The starting design is a helical minibinder of 89 residues, modelled against the bacterial UPF0311 protein D3874_02860.

Target sequence: MPQLQSELLFTVFAGLAPPIDIGPSGAGHMLPVYVTGGSFTGPRLRGKVLPGGGDWLRLRADGSGAIDVRICLQTDDGATIFVSYGGRLVIPPEIFAQVMDFGAAQAVDPSRYYFRTNPLFETGSADYAWLNNVVAVGQGRIGDGGVTYEVFAIT

Starting binder sequence: SSESPKEKLIKKLEKLQEKVGDEEVEELLKLVKNPETTEEELWSQVFRAYFHLKRKGVGISPETFNELFALFMEFVQEKAKEREERERQ

The two are predicted to dock like this:
Amino acid sequence: MPQLQSELLFTVFAGLAPPIDIGPSGAGHMLPVYVTGGSFTGPRLRGKVLPGGGDWLRLRADGSGAIDVRICLQTDDGATIFVSYGGRLVIPPEIFAQVMDFGAAQAVDPSRYYFRTNPLFETGSADYAWLNNVVAVGQGRIGDGGVTYEVFAIT
Amino acid sequence: SSESPKEKLIKKLEKLQEKVGDEEVEELLKLVKNPETTEEELWSQVFRAYFHLKRKGVGISPETFNELFALFMEFVQEKAKEREERERQ
């Protein structure tokens, strides 16, 4: 059986403001979630999550979440990296309220819900230009006032 | 109990409404009671009511919300099965 090959790029924490309930717009129930900041650490890069990004989250007609994120990172040595990703957040209804309470959701075992993303990167930094050619997968969990995920490069 | 998922959900929502007196919960009750309401409308309104209550800071336990969502899912699943049966006839 073929196996997907991957390596960890970094672990990131992004603090989140409470969702803004836009409601049904004809393209799903819109729930933007703004990023307040954060940090990331990995073997090849580390730094801060800059404020001002967000998840233009849509709840679909079956209650599942369609993730649509744009954020900027700044490395400790001053490079800036744009990150964009889609994904899926699928939470069994009986734990929805617990998982969506970002300050307390860490009490829920992440294996009880599905939170996966597909990051792509853009940067003009020569030191980090290799990121422009990487496809990644994020494995996420909610808690501690935001989201944490491990981001893996597909190799 | 022989009580339907719809009846259980309405009772749970009515009990919640006695405590919170919230306009989005009242709208959800209307939608649940209306047989023409679509599953999409129901999902949208349950999320709207939930986030509205969270913003108000009402003292509803996470366990109560979890029970509500579980009953809601049973209701929506039953409604979807009934719709699929009608479409096959």

Structures and binding effects here are all computed predictions, and none comes from experiment.

The binder lays two helices against the target. On its third helix, E40 and W43 sit on the target's A61, S44 meets target P24 and H29, and F47, Y50 and F51 gather around target F96. On its fourth helix, F65, N66, F69 and M73 follow the target from P93 to A97. Each variant is made from the running best, initially this design.

## Variant 1: N66G and A70V

Binder N66 rests on target E94 and hydrogen-bonds to its backbone, while A70 grazes target P93 and E94. The double mutant should bind more avidly than the starting design, and it becomes the running best. G66 keeps only a faint contact, but V70 now packs against E94. The larger side chain may make up for the smaller, though neither mutation is tested alone.

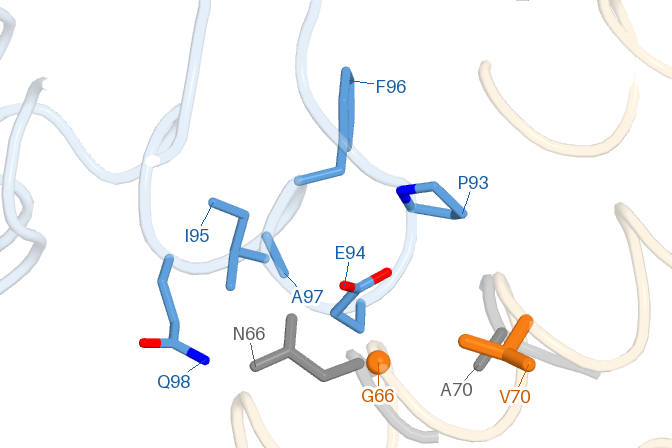
N66G and A70V beside target P93 to Q98, with old side chains gray, new ones orange and target residues blue. Dashes in these pictures mark polar contacts in a single prediction; the text goes by what most predictions agree on, which may be fewer bonds.

## Variant 2: E39V and F51L

Binder E39 brushes target A61, and F51 nestles among target P19, L31 and F96. Relative to the running best, the pair is predicted to strongly disfavor complex formation and is dropped. No reliable pose emerges. Leucine may underfill the hydrophobic site, although E39V could also contribute.

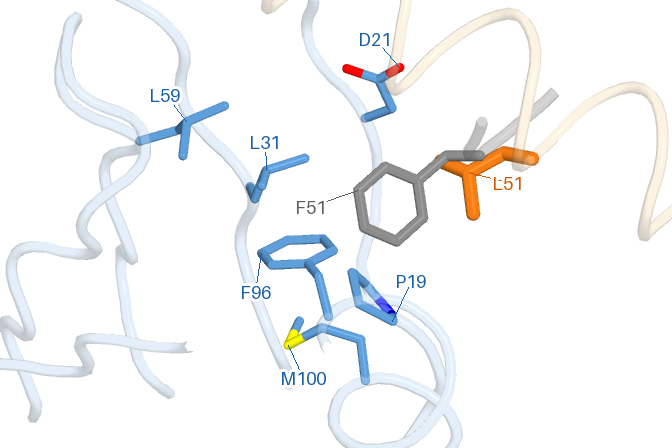
F51L with target P19, L31 and F96 among the surrounding residues.

## Variant 3: V46W

Binder V46, in the third helix, makes no lasting target contact. With V46W introduced, predicted affinity falls sharply, and the mutation is discarded. The complex cannot be placed with confidence. Target contacts offer no explanation, but the bulky indole may disturb the binder's own packing.

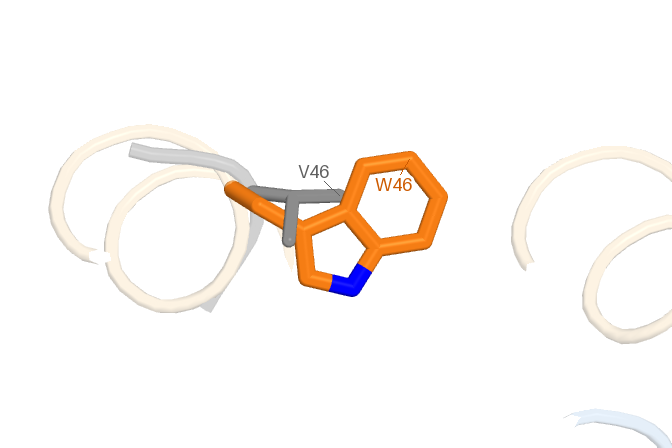
V46W, with no target residue near enough to draw.

## Variant 4: S44N and K54Q

Binder S44 touches target P24 and hydrogen-bonds to target H29, while K54 by now only skims target D101. The mutant should bind far less avidly than the running best, which stays. Its pose is uncertain. Asparagine may be too long for the serine's bond, and glutamine removes a positive charge near an aspartate; either could matter.

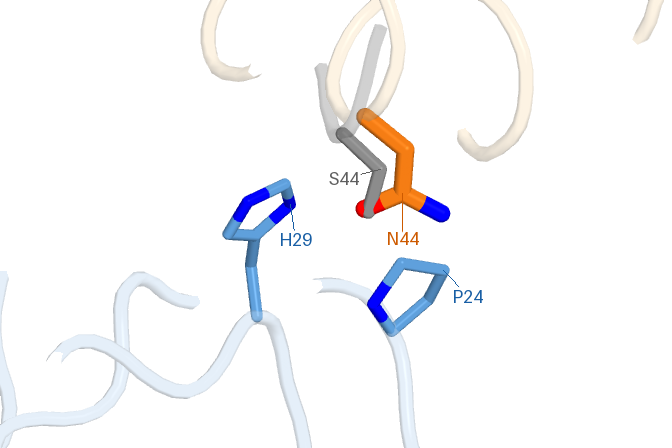
S44N next to target P24 and H29.

## Variant 5: F47L and Y50F

Binder F47 lies against target L59, G63 and F96, and Y50 against target F96 and A97. In the model, these mutations seem to leave complex formation essentially unaffected, so they are not kept. L47 trades G63 for target H29, and F50 retains the tyrosine's partners. Binder W43 moves its backbone hydrogen bond from target A61 to R60, and some neighboring packing is lost. Both replacements are hydrophobic, which may let the interface adjust.

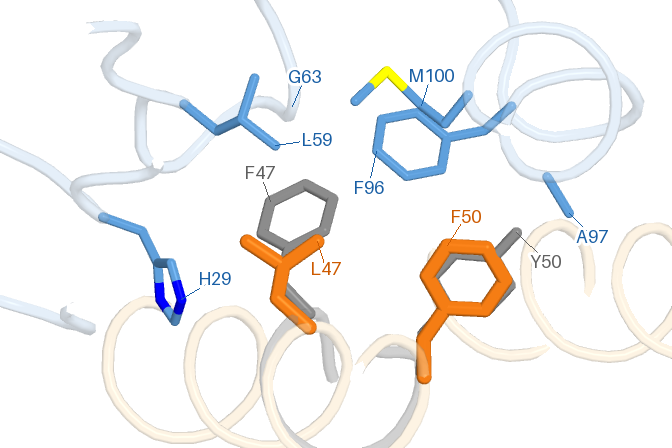
F47L and Y50F near target H29, L59, F96 and A97.

## Variant 6: P62N

Binder P62, in the fourth helix, leans on target Q98. With P62N introduced, computed affinity rises greatly, giving a new running best. The asparagine keeps Q98, reaches target A97 and hydrogen-bonds to target D101. Its amide can donate a hydrogen bond to a carboxylate, which proline cannot, and this probably underlies the gain.

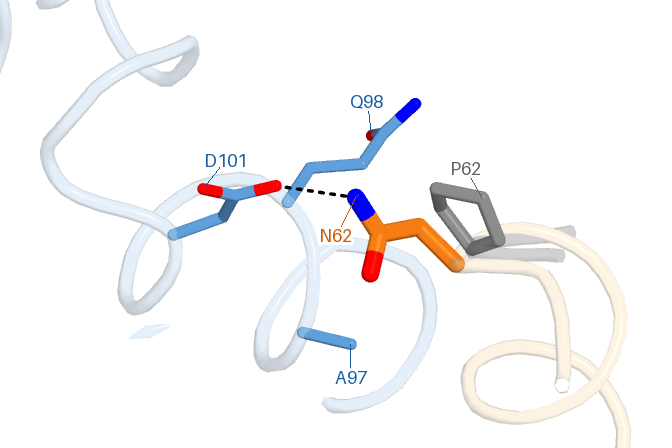
P62N beside target A97, Q98 and D101.

## Variant 7: E85A

Binder E85 lies late in the fourth helix, without stable target contact. The E85A mutant should bind much as the running best does and is not adopted. Alanine also stays clear of the target, so this charge appears dispensable.

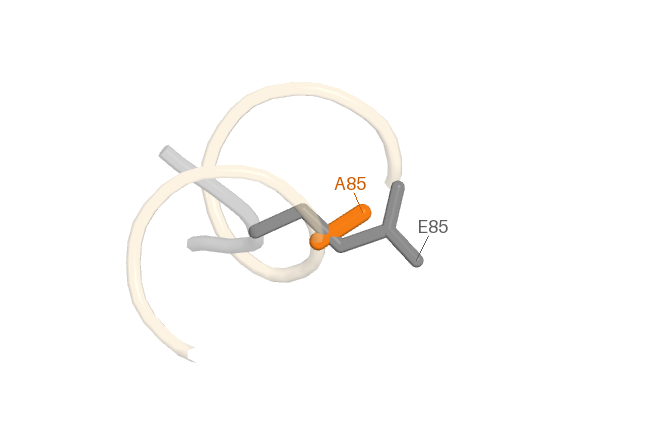
E85A, with no target residue in drawing range.

## Variant 8: F47D and N62D

Binder F47 covers target L59, G63 and F96, while N62 touches target A97 and Q98 and bonds to D101. Together the mutations are predicted to disfavor complex formation severely, and both are rejected. No dependable pose results. One new carboxylate would face hydrophobic surface and the other the negative D101, so either could be responsible.

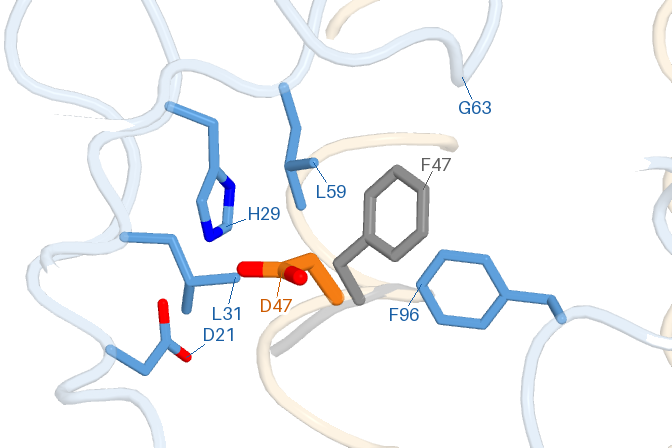
F47D, laid onto the earlier design's pose, near target L59, G63 and F96.

## Variant 9: F69M

Binder F69 spans target P93 and F96. With F69M introduced, predicted affinity falls, and phenylalanine stays. Methionine holds P93 but loses F96, suggesting that a broad aromatic ring bridges the two better than a flexible chain.

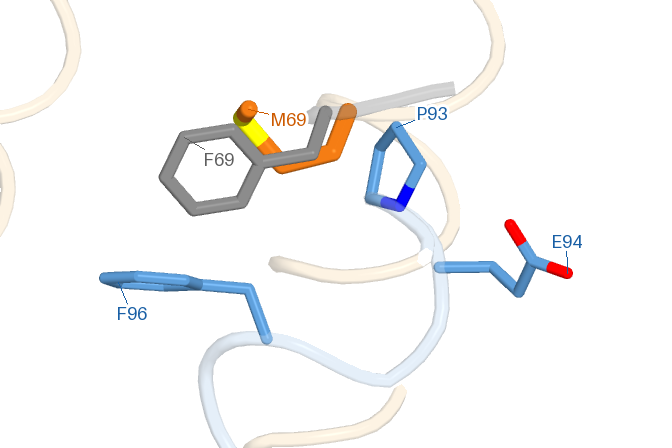
F69M beside target P93, E94 and F96.

## Variant 10: W43V and F47A

Binder W43 lies across target A61, D62 and G63 and hydrogen-bonds to the A61 backbone; one turn along, F47 contacts target L59, G63 and F96. The mutant should bind more avidly than the running best and takes its place. V43 packs against L59 and A61, while A47 only skirts target D21, H29 and L59. Binder S44 also loses target P24, and F51 loses target D21 and F96. These contacts do not explain the gain, though two smaller side chains may let the helix settle more comfortably.

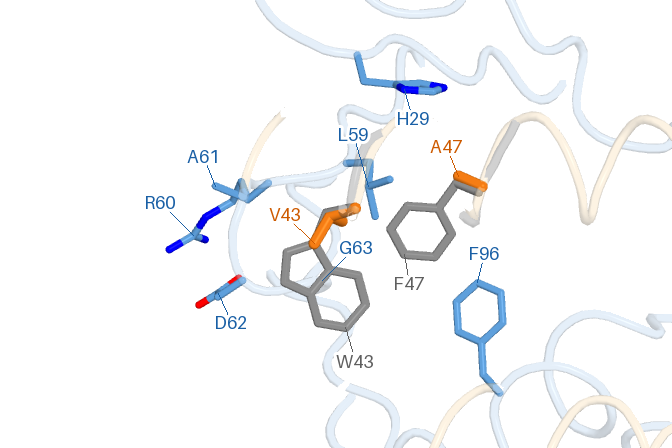
W43V and F47A near target H29, L59 to G63, and F96.

## Variant 11: R55K

Binder R55, in the third helix, has a marginal contact with target D21. Relative to the running best, R55K seems to leave modelled complex formation unchanged and is passed over. Lysine keeps the charge but loses the contact, which probably contributed little.

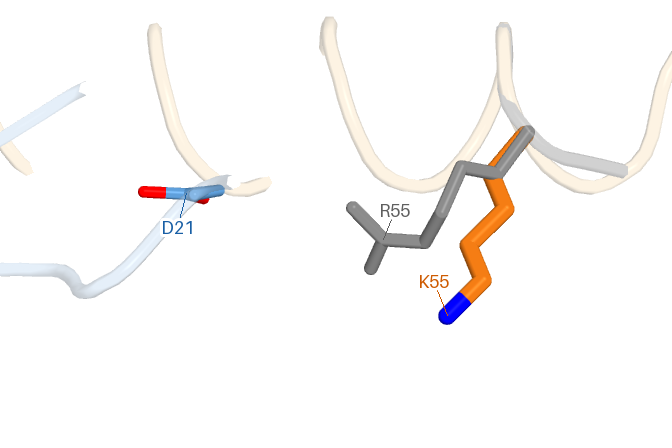
R55K near target D21.

## Variant 12: L29I and E84L

Neither binder L29, in the second helix, nor E84, in the fourth, engages the target consistently. With both mutations introduced, predicted affinity holds steady, and the running best stands. The replacements likewise make no steady contact, which probably explains the indifference.

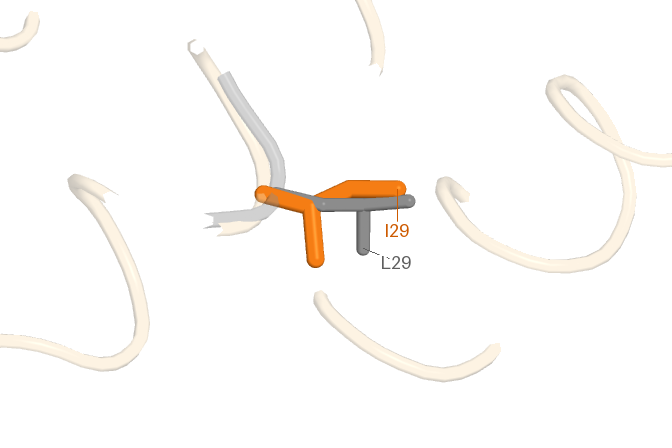
L29I, with no target residue close enough to show.

## Variant 13: S4T and F69M

Binder S4 sits in a loop without steady target contact, and F69 rests on target P93 and F96. The mutant should bind less avidly than the running best and is set aside. T4 gains no partner, M69 again loses F96, and binder V70 slips off P93. The earlier single mutant points to F69M as the likely cause.

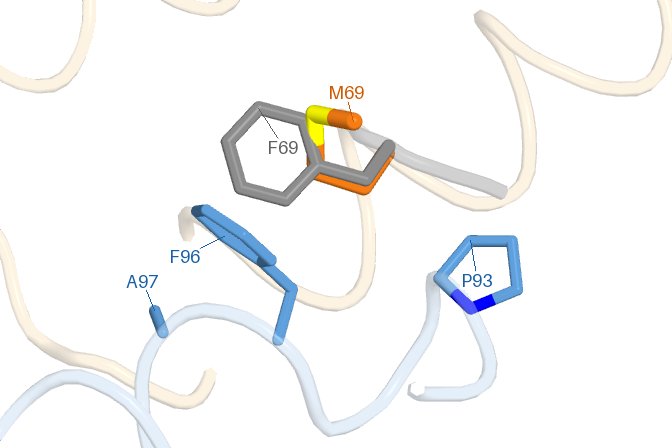
F69M with target P93, F96 and A97.

## Variant 14: Y50F

Binder Y50 presses against target F96 and A97. Relative to the running best, Y50F is predicted to strongly disfavor complex formation, so tyrosine remains. No trustworthy pose is found, although the same mutation was tolerated alongside F47L. The hydroxyl, which bonded to the A97 backbone in the starting design, may matter more now that binder positions 43 and 47 are small. The running best shows no such steady bond, however, so the reason is uncertain.

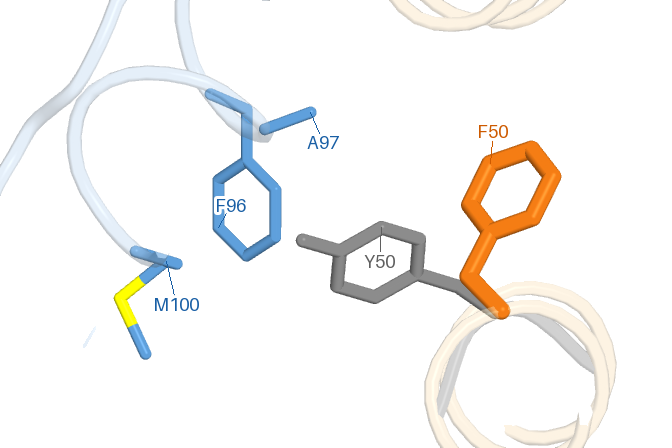
Y50F, laid onto the earlier design's pose, beside target F96, A97 and M100.

## Variant 15: V46W and Y50F

Binder V46 has no regular target partner, while Y50 meets target F96 and A97. With both mutations introduced, computed affinity drops steeply, and neither is kept. The pose is again unresolved. Each has been damaging alone, and neither appears to compensate for the other.

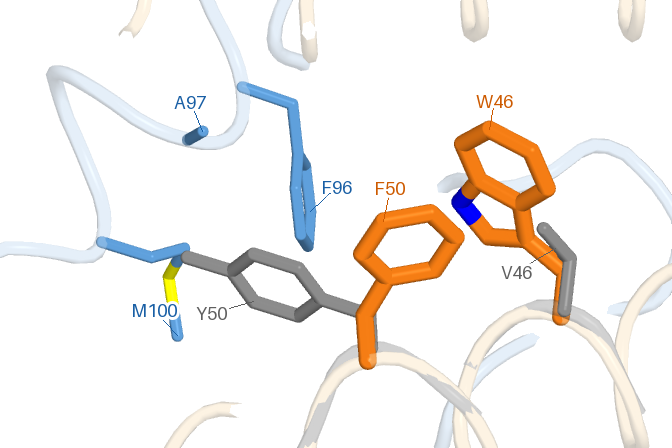
Y50F and V46W, laid onto the earlier design's pose, with target F96, A97 and M100.

## Variant 16: F69M and K81R

Binder F69 contacts target P93 and F96, whereas K81, farther along the helix, has no steady partner. The mutant should bind less avidly than the running best and goes no further. R81 adds no contact and M69 retains only P93, while binder V43 and V70 lose target A61 and P93, respectively. The missing ring is once more the likely cause.

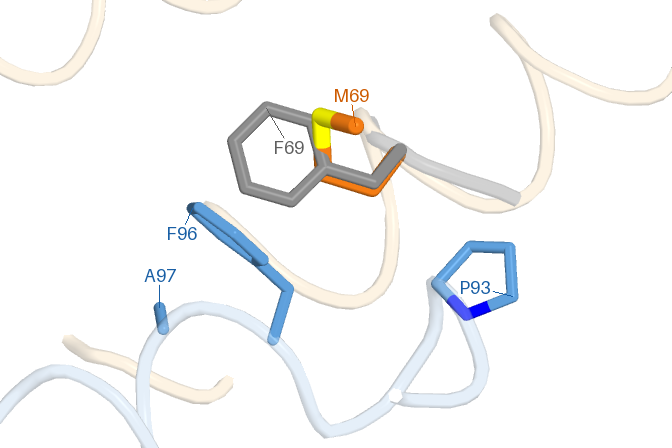
F69M facing target P93, F96 and A97.

## Variant 17: E40W and M73L

Binder E40 rests against target A61, and M73 against target P93. The pair is predicted to disfavor complex formation heavily and is not retained. No convincing pose forms. Tryptophan may crowd the loop around A61, or branched leucine may fit P93 poorly; the effects cannot be separated.

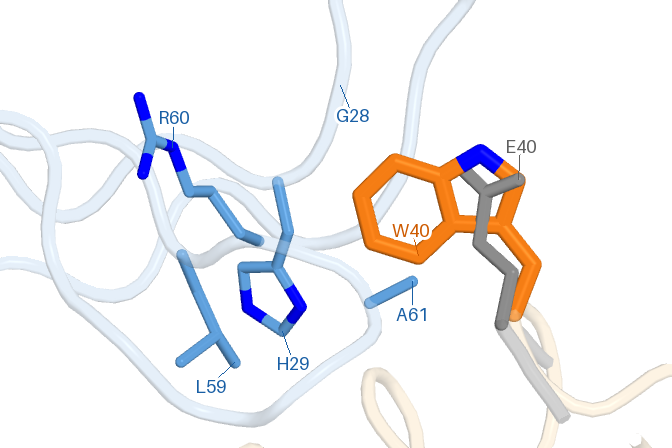
E40W near target G28, H29 and L59 to A61.

## What the target favors

The best design overall is variant 10, carrying W43V, F47A, P62N, N66G and A70V. It is predicted to bind far better than the starting design, with a confidently modelled interface.

Final binder sequence: SSESPKEKLIKKLEKLQEKVGDEEVEELLKLVKNPETTEEELVSQVARAYFHLKRKGVGISNETFGELFVLFMEFVQEKAKEREERERQ

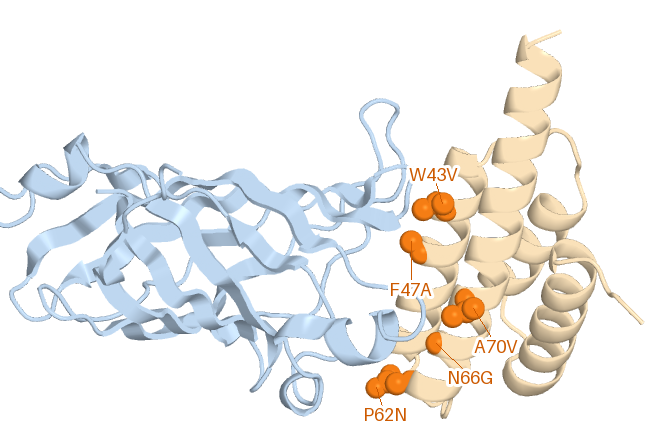
The final complex, with the target pale blue, the binder pale orange and side chains that differ from the start as orange spheres.

The predictions favor hydrophobic cover for the target's P93 to A97 stretch, supplied by binder Y50, F65, F69, V70 and M73. Position 69 does better with phenylalanine than methionine, and position 50 needs its tyrosine in the final setting. Binder F51 adds an aromatic contact with target P19, L31 and M100. Near target L59 and A61, the small pair V43 and A47 is preferred to the original aromatics, and glycine at binder position 66 is favored together with V70.

Polar contacts complete the site. The clearest single gain comes from binder N62, a neutral hydrogen-bond donor to target D101. Binder S44 bonds to target H29, and R48 forms a salt bridge with target D21, though R48 is never varied.

The predictions argue against tryptophan at binder position 46. On the evidence of paired mutations only, they also discourage aspartate at 47 or 62, a smaller residue at 51, a longer one at 44 and added bulk at 40. The changes tried at binder positions 29, 55, 84 and 85 offer no predicted benefit.